# Designing a nanobody against bacterial small ribosomal subunit protein uS17

Target, uS17: MSETTVERGTRKVRKGTVVSKSGDKSITVRVERRLLHPIYGKVVKTSKKFHAHDEANVAKVGDTVTIMETRPLSKTKRWRLVSVEEK

Starting nanobody, numbered sequentially along the chain: QVQLQESGGGLVQAGGSLRLSCAASGSTSRILYWGWYRQAPGKEREQVAGIYATGDTDYADSVKGRFTISRDNDTVYLQMNSLKPEDTAVYYCAASHSYLDPYTGKMDYWGQGTQVTVSS

Modelled complex:
């Protein structure tokens, strides 16, 4: 039986840079966002840090990665690594 | 930056076995998925089997129970048992930096292919 729909919002994707690794299989990813200031029209940069699971332990600090939101499993990590760019 | 070289193809009688190998070289440390694909004349290329960096495997329905994918470091194997004439195709090794693209043929790297011919 197929599901009637895939739940939106549970598959959010973010691209960023690995800024640290914590323990085995855990990475912190900085995601930069650029916004046009609504009044002044200038580019404003913001960033957020996301904690993600890297099951295969492939990512290294400095890598550009894509992470995807996972279903909650009572863990503090709600993101997982899904791709790593080759430099 | 990654080069893939297949080997092990050839001519085999129906019911026989072949083992394909794919040696990866270059900057292989960020590969997340390796796959075998095949293309018969006049048909679209299709996924046969894949192995993820996590160790998980996936198979096309047409080869389940007959083919086994495995990986040892930078070499990926496809053990093909109980071969049928419909398995005749060029088999390609492919690799990706993403877990998300195994089905579409949008892999980052492709080998040159090796011919497998199964006679009746």
């Amino acid at each position: 039986m197929s599901e009637t729909t895939v739940e939106r919002g549970t598959r959010k994707v973010r691209k960023g840079t690995v800024v640290s690794k914590s323990g085995d299989k855990s990475i912190t990813v900085r995601v930069e966002r650029r916004l046009l200031h609504p009044i002044y029209g200038k580019v404003v940069k913001t960033s957020k840090k996301f904690h993600a699971h890297d099951e295969a332990n492939v990512a290294k600090v400095g890598d550009t990665v894509t992470i995807m939101e996972t279903r909650p499993l009572s863990k503090t990590k709600r993101w997982r690594l899904v791709s790593v760019e080759e430099k | 930056q990654v080069q893939l070289q297949e080997s092990g193809g050839g001519l085999v009688q129906a019911g026989g076995s072949l083992r394909l190998s794919c040696a990866a070289s270059g900057s292989t440390s960020r590969i997340l998925y390796w796959g075998w694909y095949r293309q018969a004349p006049g048909k679209e290329r299709e996924q046969v089997a894949g192995i993820y960096a996590t160790g998980d495997t996936d198979y096309a329905d047409s080869v389940k129970g007959r083919f086994t994918i495995s990986r040892d470091n930078d070499t990926v194997y496809l053990q093909m048992n109980s071969l049928k004439p419909e398995d005749t195709a060029v088999y390609y090794c492919a690799a990706s930096h993403s877990y998300l693209d195994p089905y579409t043929g949008k892999m980052d790297y492709w080998g040159q292919g090796t011919q497998v011919t199964v006679s009746s």

All structures and effects on binding described here are computed predictions, not measurements.

## CDR1 position 30 and other contact sites

The first trial is Arg30Lys. The binder's Arg30 forms a salt bridge with target Asp63, rests against Val58 and Val84, and lies near the similarly charged Lys60. The variant shows essentially unchanged predicted binding, so the starting sequence remains the working design. Lysine keeps the Asp63 and Val84 contacts, and binder Ser27 gains a hydrogen bond to target Glu86. Either positive side chain appears to serve here.

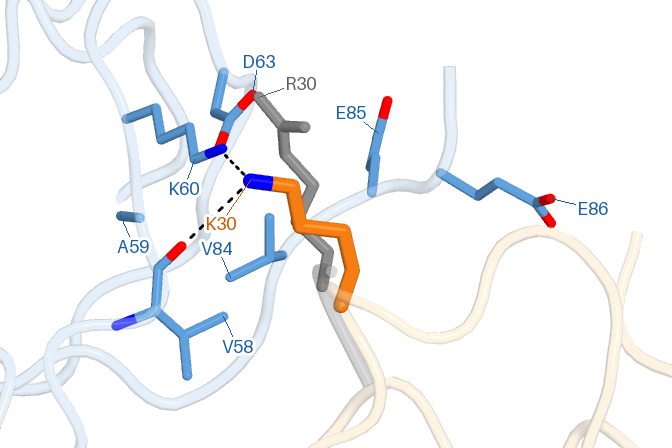
Arg30Lys near target Val58, Lys60, Asp63 and Val84, with the old side chain gray, the new one orange and target residues blue. These views use one predicted model apiece and draw its polar contacts as dashes; only those that persist from model to model count as bonds in the text.

The second trial pairs Arg30Gln, at that salt bridge, with Ala53Ser in CDR2, where alanine grazes target Ala56 and Val58. The model estimates that the pair greatly diminishes binding, and it is dropped. No reliable bound arrangement emerges. Losing the charge opposite Asp63 is a plausible cause, although Ala53Ser may contribute.

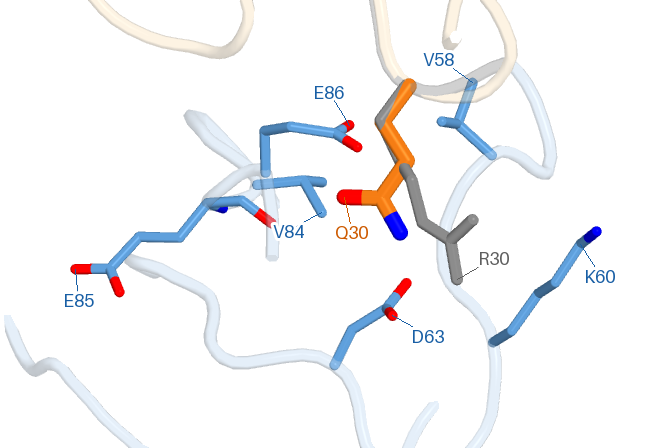
Arg30Gln overlaid on the earlier pose, near target Lys60, Asp63 and Val84.

Next, Arg30Lys accompanies Tyr99Ile in CDR3. Tyr99 lies against target Leu81 and Val82, with a backbone hydrogen bond to the latter. Were the binder to take on both, the expected result would be a large loss of binding, so neither is kept. The new contacts are uncertain. Since Arg30Lys alone is neutral, suspicion falls on isoleucine, whose short, branched side chain may not replace the ring's packing.

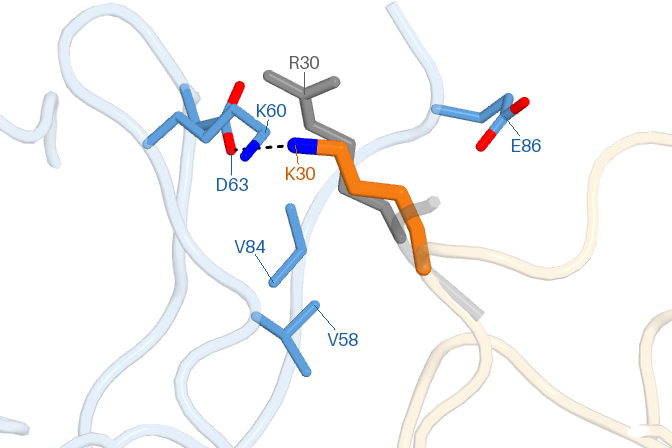
Arg30Lys beside target Val58, Asp63 and Val84.

Arg30Val and Leu32Tyr then alter both the Asp63 partner and a CDR1 leucine that touches target Val58 and Ser83. The model suggests that affinity is far lower than before, and the working design stands. The complex cannot be placed reliably. Valine cannot form a salt bridge and tyrosine may crowd the leucine's site, but these effects cannot be separated.

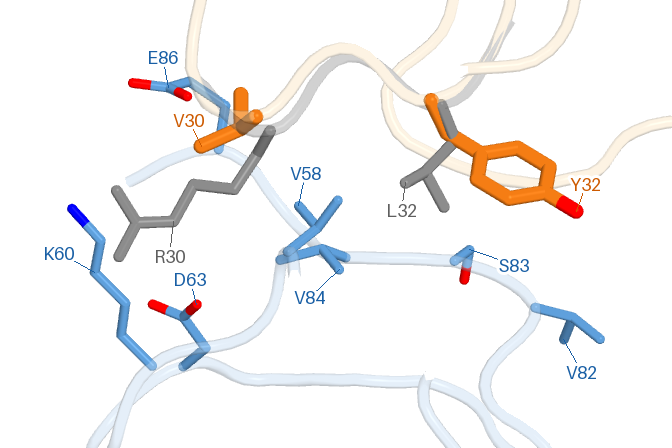
Arg30Val and Leu32Tyr overlaid on the earlier pose, with target Val58, Asp63 and Ser83.

## Around target Val84 and Glu86

His97Tyr and Tyr109Asn both fall in CDR3. His97 makes a backbone-to-backbone hydrogen bond with target Val84 and leans on Glu86, which Tyr109 only brushes. In the prediction, the pair seems to help binding, and both mutations enter the working design. Tyr97 retains the histidine's contacts, while Asn109 has no lasting contact. The larger ring may fit Glu86 better, but the contacts do not reveal which mutation helps.

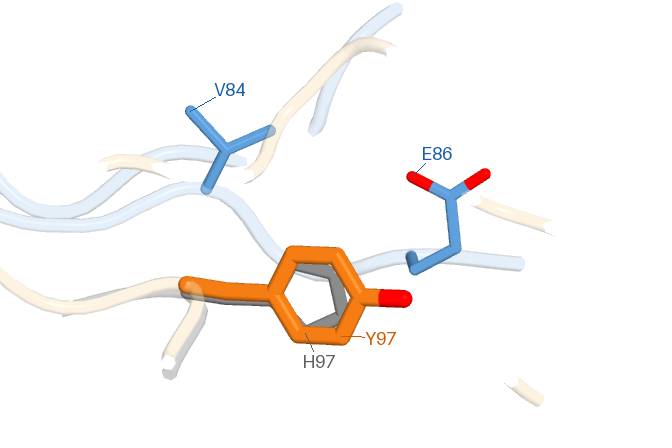
His97Tyr with target Val84 and Glu86.

The following trial combines Ser29Arg and Tyr97Arg. Ser29, in CDR1, scarcely reaches target Val58, while Tyr97 meets Val84 and Glu86. With both arginines in place, modelled binding is much weaker than for the working design, and they are discarded. No dependable structure results. Although arginine could complement Glu86 in charge, packing by a ring may matter more at position 97.

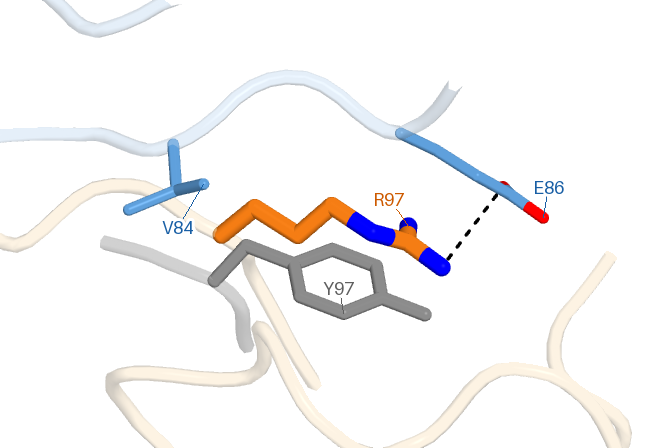
Tyr97Arg with target Val84 and Glu86.

Tyr97Arg is also tried with Arg30Lys, replacing an arginine that now touches target Val58, Lys60 and Val84 while pairing with Asp63. This variant shows sharply reduced predicted binding and is set aside. Its contacts are unresolved, but the mutation shared with the previous trial, Tyr97Arg, is the likelier cause.

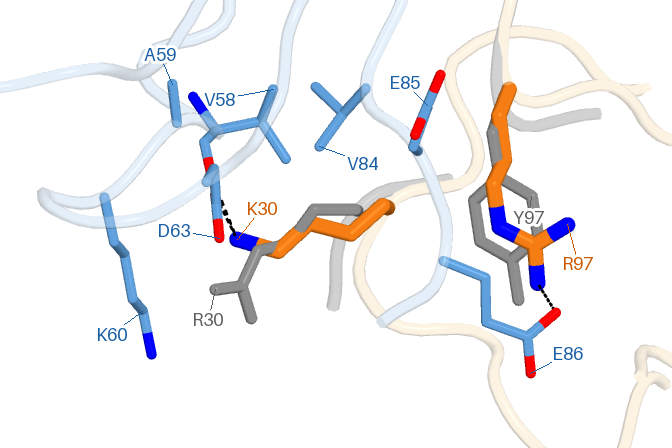
Arg30Lys and Tyr97Arg near target Asp63, Val84 and Glu86.

Ser27Gly removes a CDR1 side chain that rests on target Glu86. The model estimates that binding hardly changes, and Ser27 stays. Glycine makes no steady contact, which suggests that the serine contributes little at this stage.

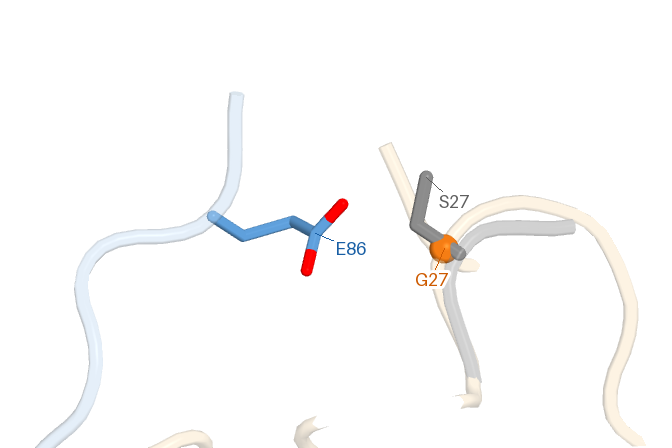
Ser27Gly beside target Glu86.

## CDR3 at target Met68, Val82 and Ser83

Ser98Thr and Leu100Phe enlarge two binder residues: Ser98 touches target Ser83, and Leu100 sits against Met68 and Val82. Adopting both would bring a large predicted loss of binding, so the working design is unchanged. The model finds no convincing fit. Both mutations preserve general chemical character, so added bulk at either site may be responsible.

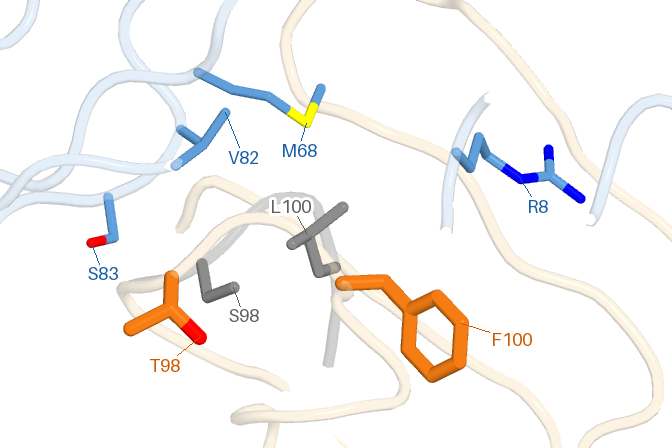
Ser98Thr and Leu100Phe with target Arg8, Met68, Val82 and Ser83.

## From target Val58 and Asp63 to Glu86

Ser29Arg and Arg30Lys now come together. Ser29 only skims target Val58, and Arg30 holds the salt bridge to Asp63. The pair seems to help computed binding, and both are carried forward. Arg29 forms its own salt bridge with Asp63, hydrogen-bonds to the Val58 backbone and lies against Lys60 despite their like charges. Lys30 also pairs with Asp63, touches Val84 and Glu86, and hydrogen-bonds to the backbone of Glu85 and Glu86. This wider polar network probably explains the gain. It also strengthens the case against Tyr97Arg, the earlier partner of each mutation.

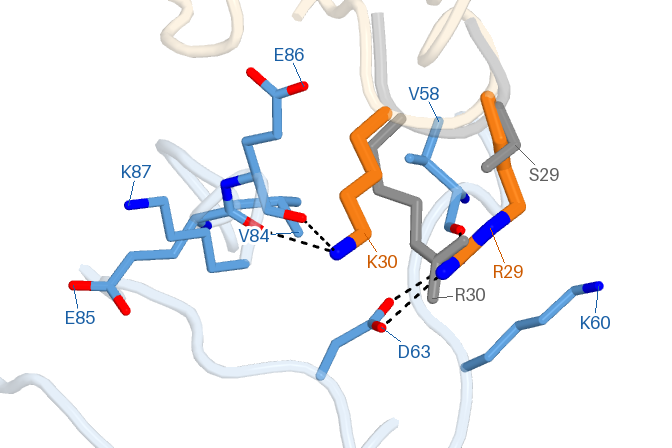
Ser29Arg and Arg30Lys among target Val58, Lys60, Asp63, Val84, Glu85 and Glu86.

Ser27Thr and Tyr97Trp change two binder residues that contact target Glu86, the serine now through a hydrogen bond. The model suggests that they leave affinity far lower than before, and neither is retained. No trustworthy contacts can be assigned. Either threonine's extra methyl group or tryptophan's larger ring system could disturb the fit around Glu86.

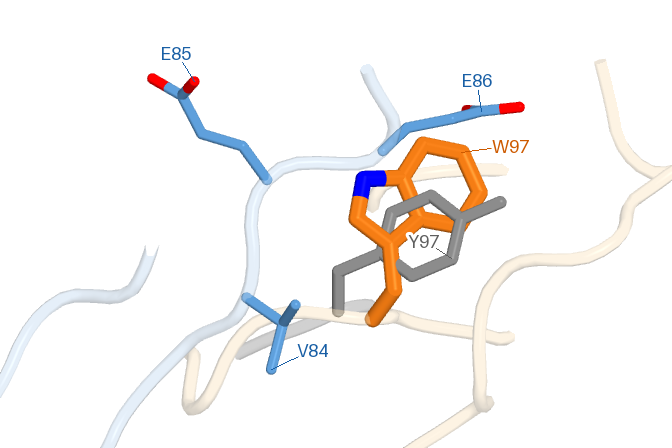
Tyr97Trp overlaid on the earlier pose, with target Val84, Glu85 and Glu86.

Arg29Met alone replaces the residue that engages target Val58, Lys60 and Asp63. The mutation seems to hurt predicted binding severely, so arginine remains. The variant has no well-defined placement. Methionine is long and flexible but uncharged, implying that this position needs arginine's polar end as well as its reach.

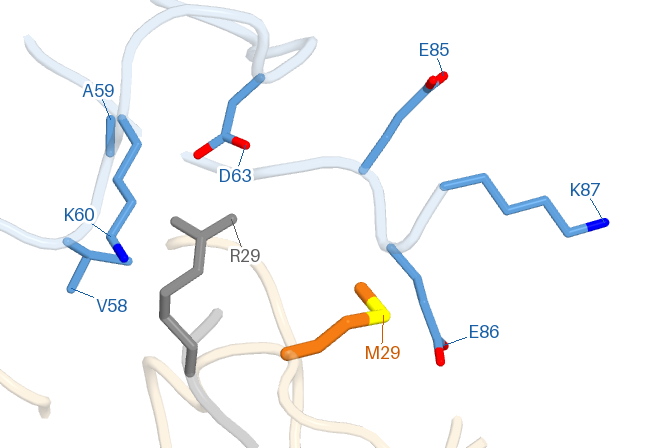
Arg29Met overlaid on the earlier pose, near target Val58, Lys60 and Asp63.

Leu32Phe is next combined with Tyr97Trp. Leu32 contacts target Val58 and Ser83, and Tyr97 contacts Val84 and Glu86. With these in place, binding is expected to be much weaker than for the working design, and both are rejected. The bound geometry is again uncertain. Every variant with an aromatic residue at 32 or tryptophan at 97 fares poorly, which hints at limited room, although neither change is tested alone.

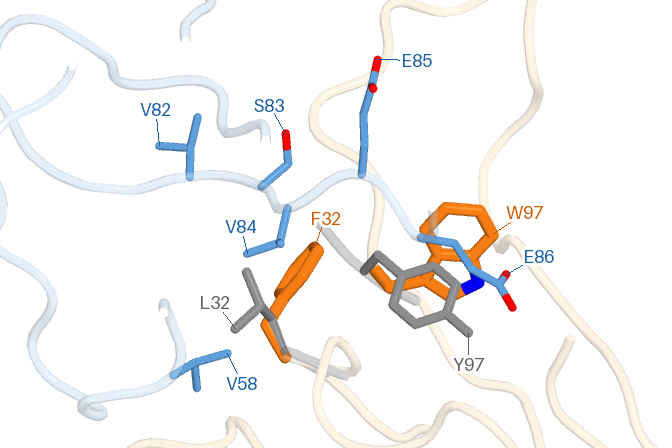
Leu32Phe and Tyr97Trp overlaid on the earlier pose, with target Val58, Ser83, Val84 and Glu86.

## CDR2 position 52

Tyr52Gln changes a binder residue with no persistent target contact. The variant shows improved predicted binding and becomes the working design. Gln52 makes no steady contact either, and binder Lys30 loses its salt bridge to target Asp63. The contacts do not explain this gain.

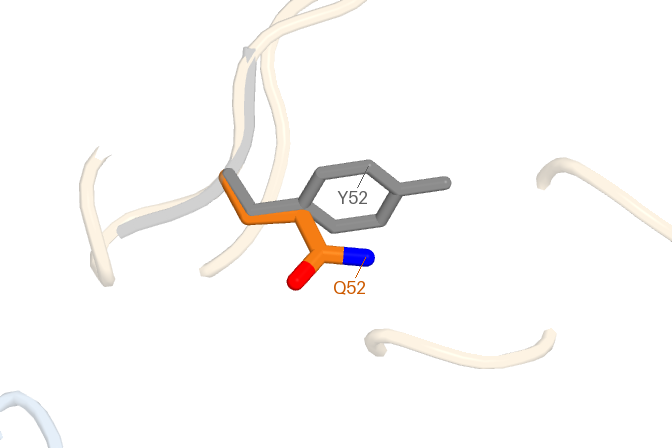
Tyr52Gln, with no target residue near enough to be drawn.

## CDR1 position 29 and target Asp63

Arg29Ser restores the starting residue where arginine meets target Val58, Lys60 and Asp63. The model estimates that this greatly diminishes binding, and Arg29 is kept. No credible complex emerges. With binder Lys30 no longer paired to Asp63, the reversion probably removes the remaining salt bridge there, along with the hydrogen bond to Val58.

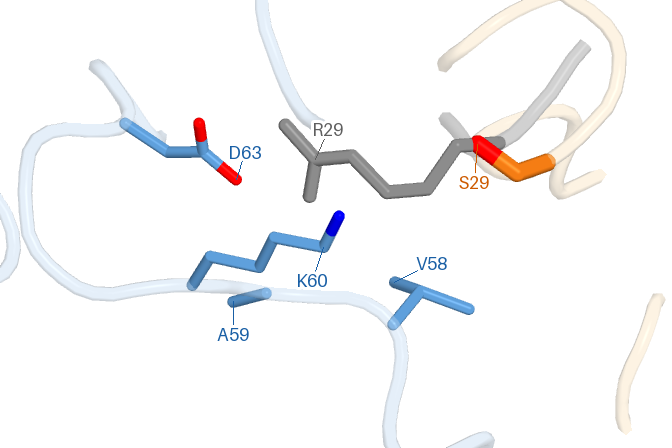
Arg29Ser near target Val58, Ala59, Lys60 and Asp63.

Arg29Lys alters the same Asp63 partner, alongside Ser98Leu in CDR3, where serine now lightly touches target Val82 and Ser83. Were the binder to take on both, the predicted result would be a large loss of binding, so neither is adopted. The new contacts cannot be read with confidence. Lysine keeps the charge but may miss arginine's hydrogen-bonding geometry, or leucine may be too large for position 98.

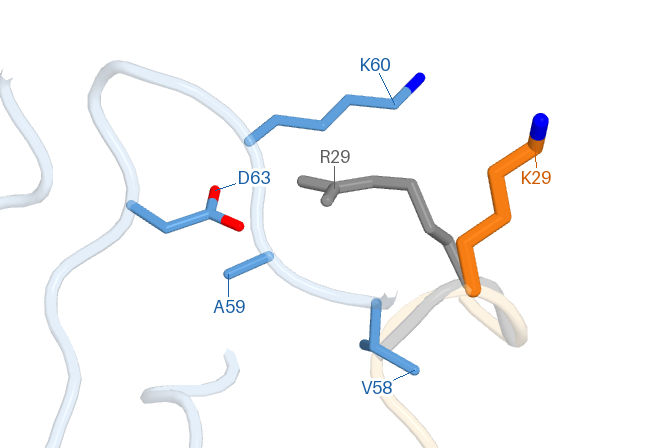
Arg29Lys overlaid on the earlier pose, near target Val58, Lys60 and Asp63.

## The complete interface

The best design carries Ser29Arg, Arg30Lys, Tyr52Gln, His97Tyr and Tyr109Asn. Its predicted binding is far better than that of the starting nanobody, with moderate confidence in the modelled interface.

Final sequence: QVQLQESGGGLVQAGGSLRLSCAASGSTRKILYWGWYRQAPGKEREQVAGIQATGDTDYADSVKGRFTISRDNDTVYLQMNSLKPEDTAVYYCAASYSYLDPYTGKMDNWGQGTQVTVSS

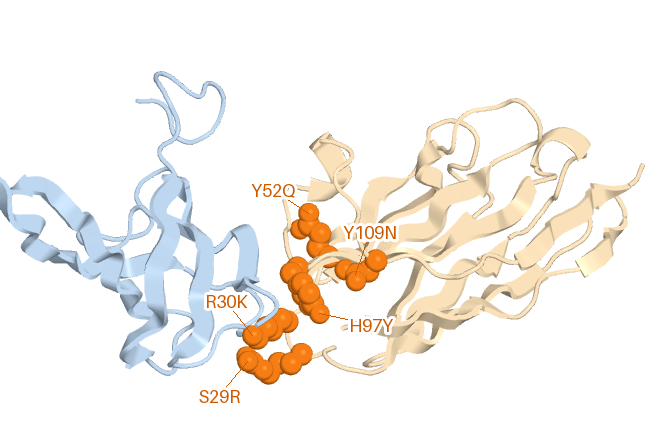
The final complex, with the target pale blue, the binder pale orange and side chains that differ from the start as orange spheres.

The predictions favor a binder that offers uS17 positive charge from CDR1. Arginine at 29 pairs with target Asp63 and bonds to the Val58 backbone, while lysine at 30 reaches the backbone of target Glu85, Glu86 and Lys87. Nearby, binder Leu32 covers target Val58 and Ser83, and binder Thr54 rests on target Glu55. Glutamine is preferred to tyrosine at 52, for reasons that remain unclear.

In CDR3, the predictions favor backbone pairing with the target strand, supported by side-chain packing. Binder Tyr97 bonds to target Val84 and lies on Glu86, binder Tyr99 bonds to target Val82 and touches Leu81, and binder Leu100 makes hydrophobic contact with target Met68 and Val82.

The clearest change to avoid is replacing Arg29 with an uncharged residue. Evidence from paired mutations also argues, less firmly, against a neutral residue at 30, an aromatic one at 32, arginine or tryptophan at 97, isoleucine at 99, and extra bulk at 98 or 100.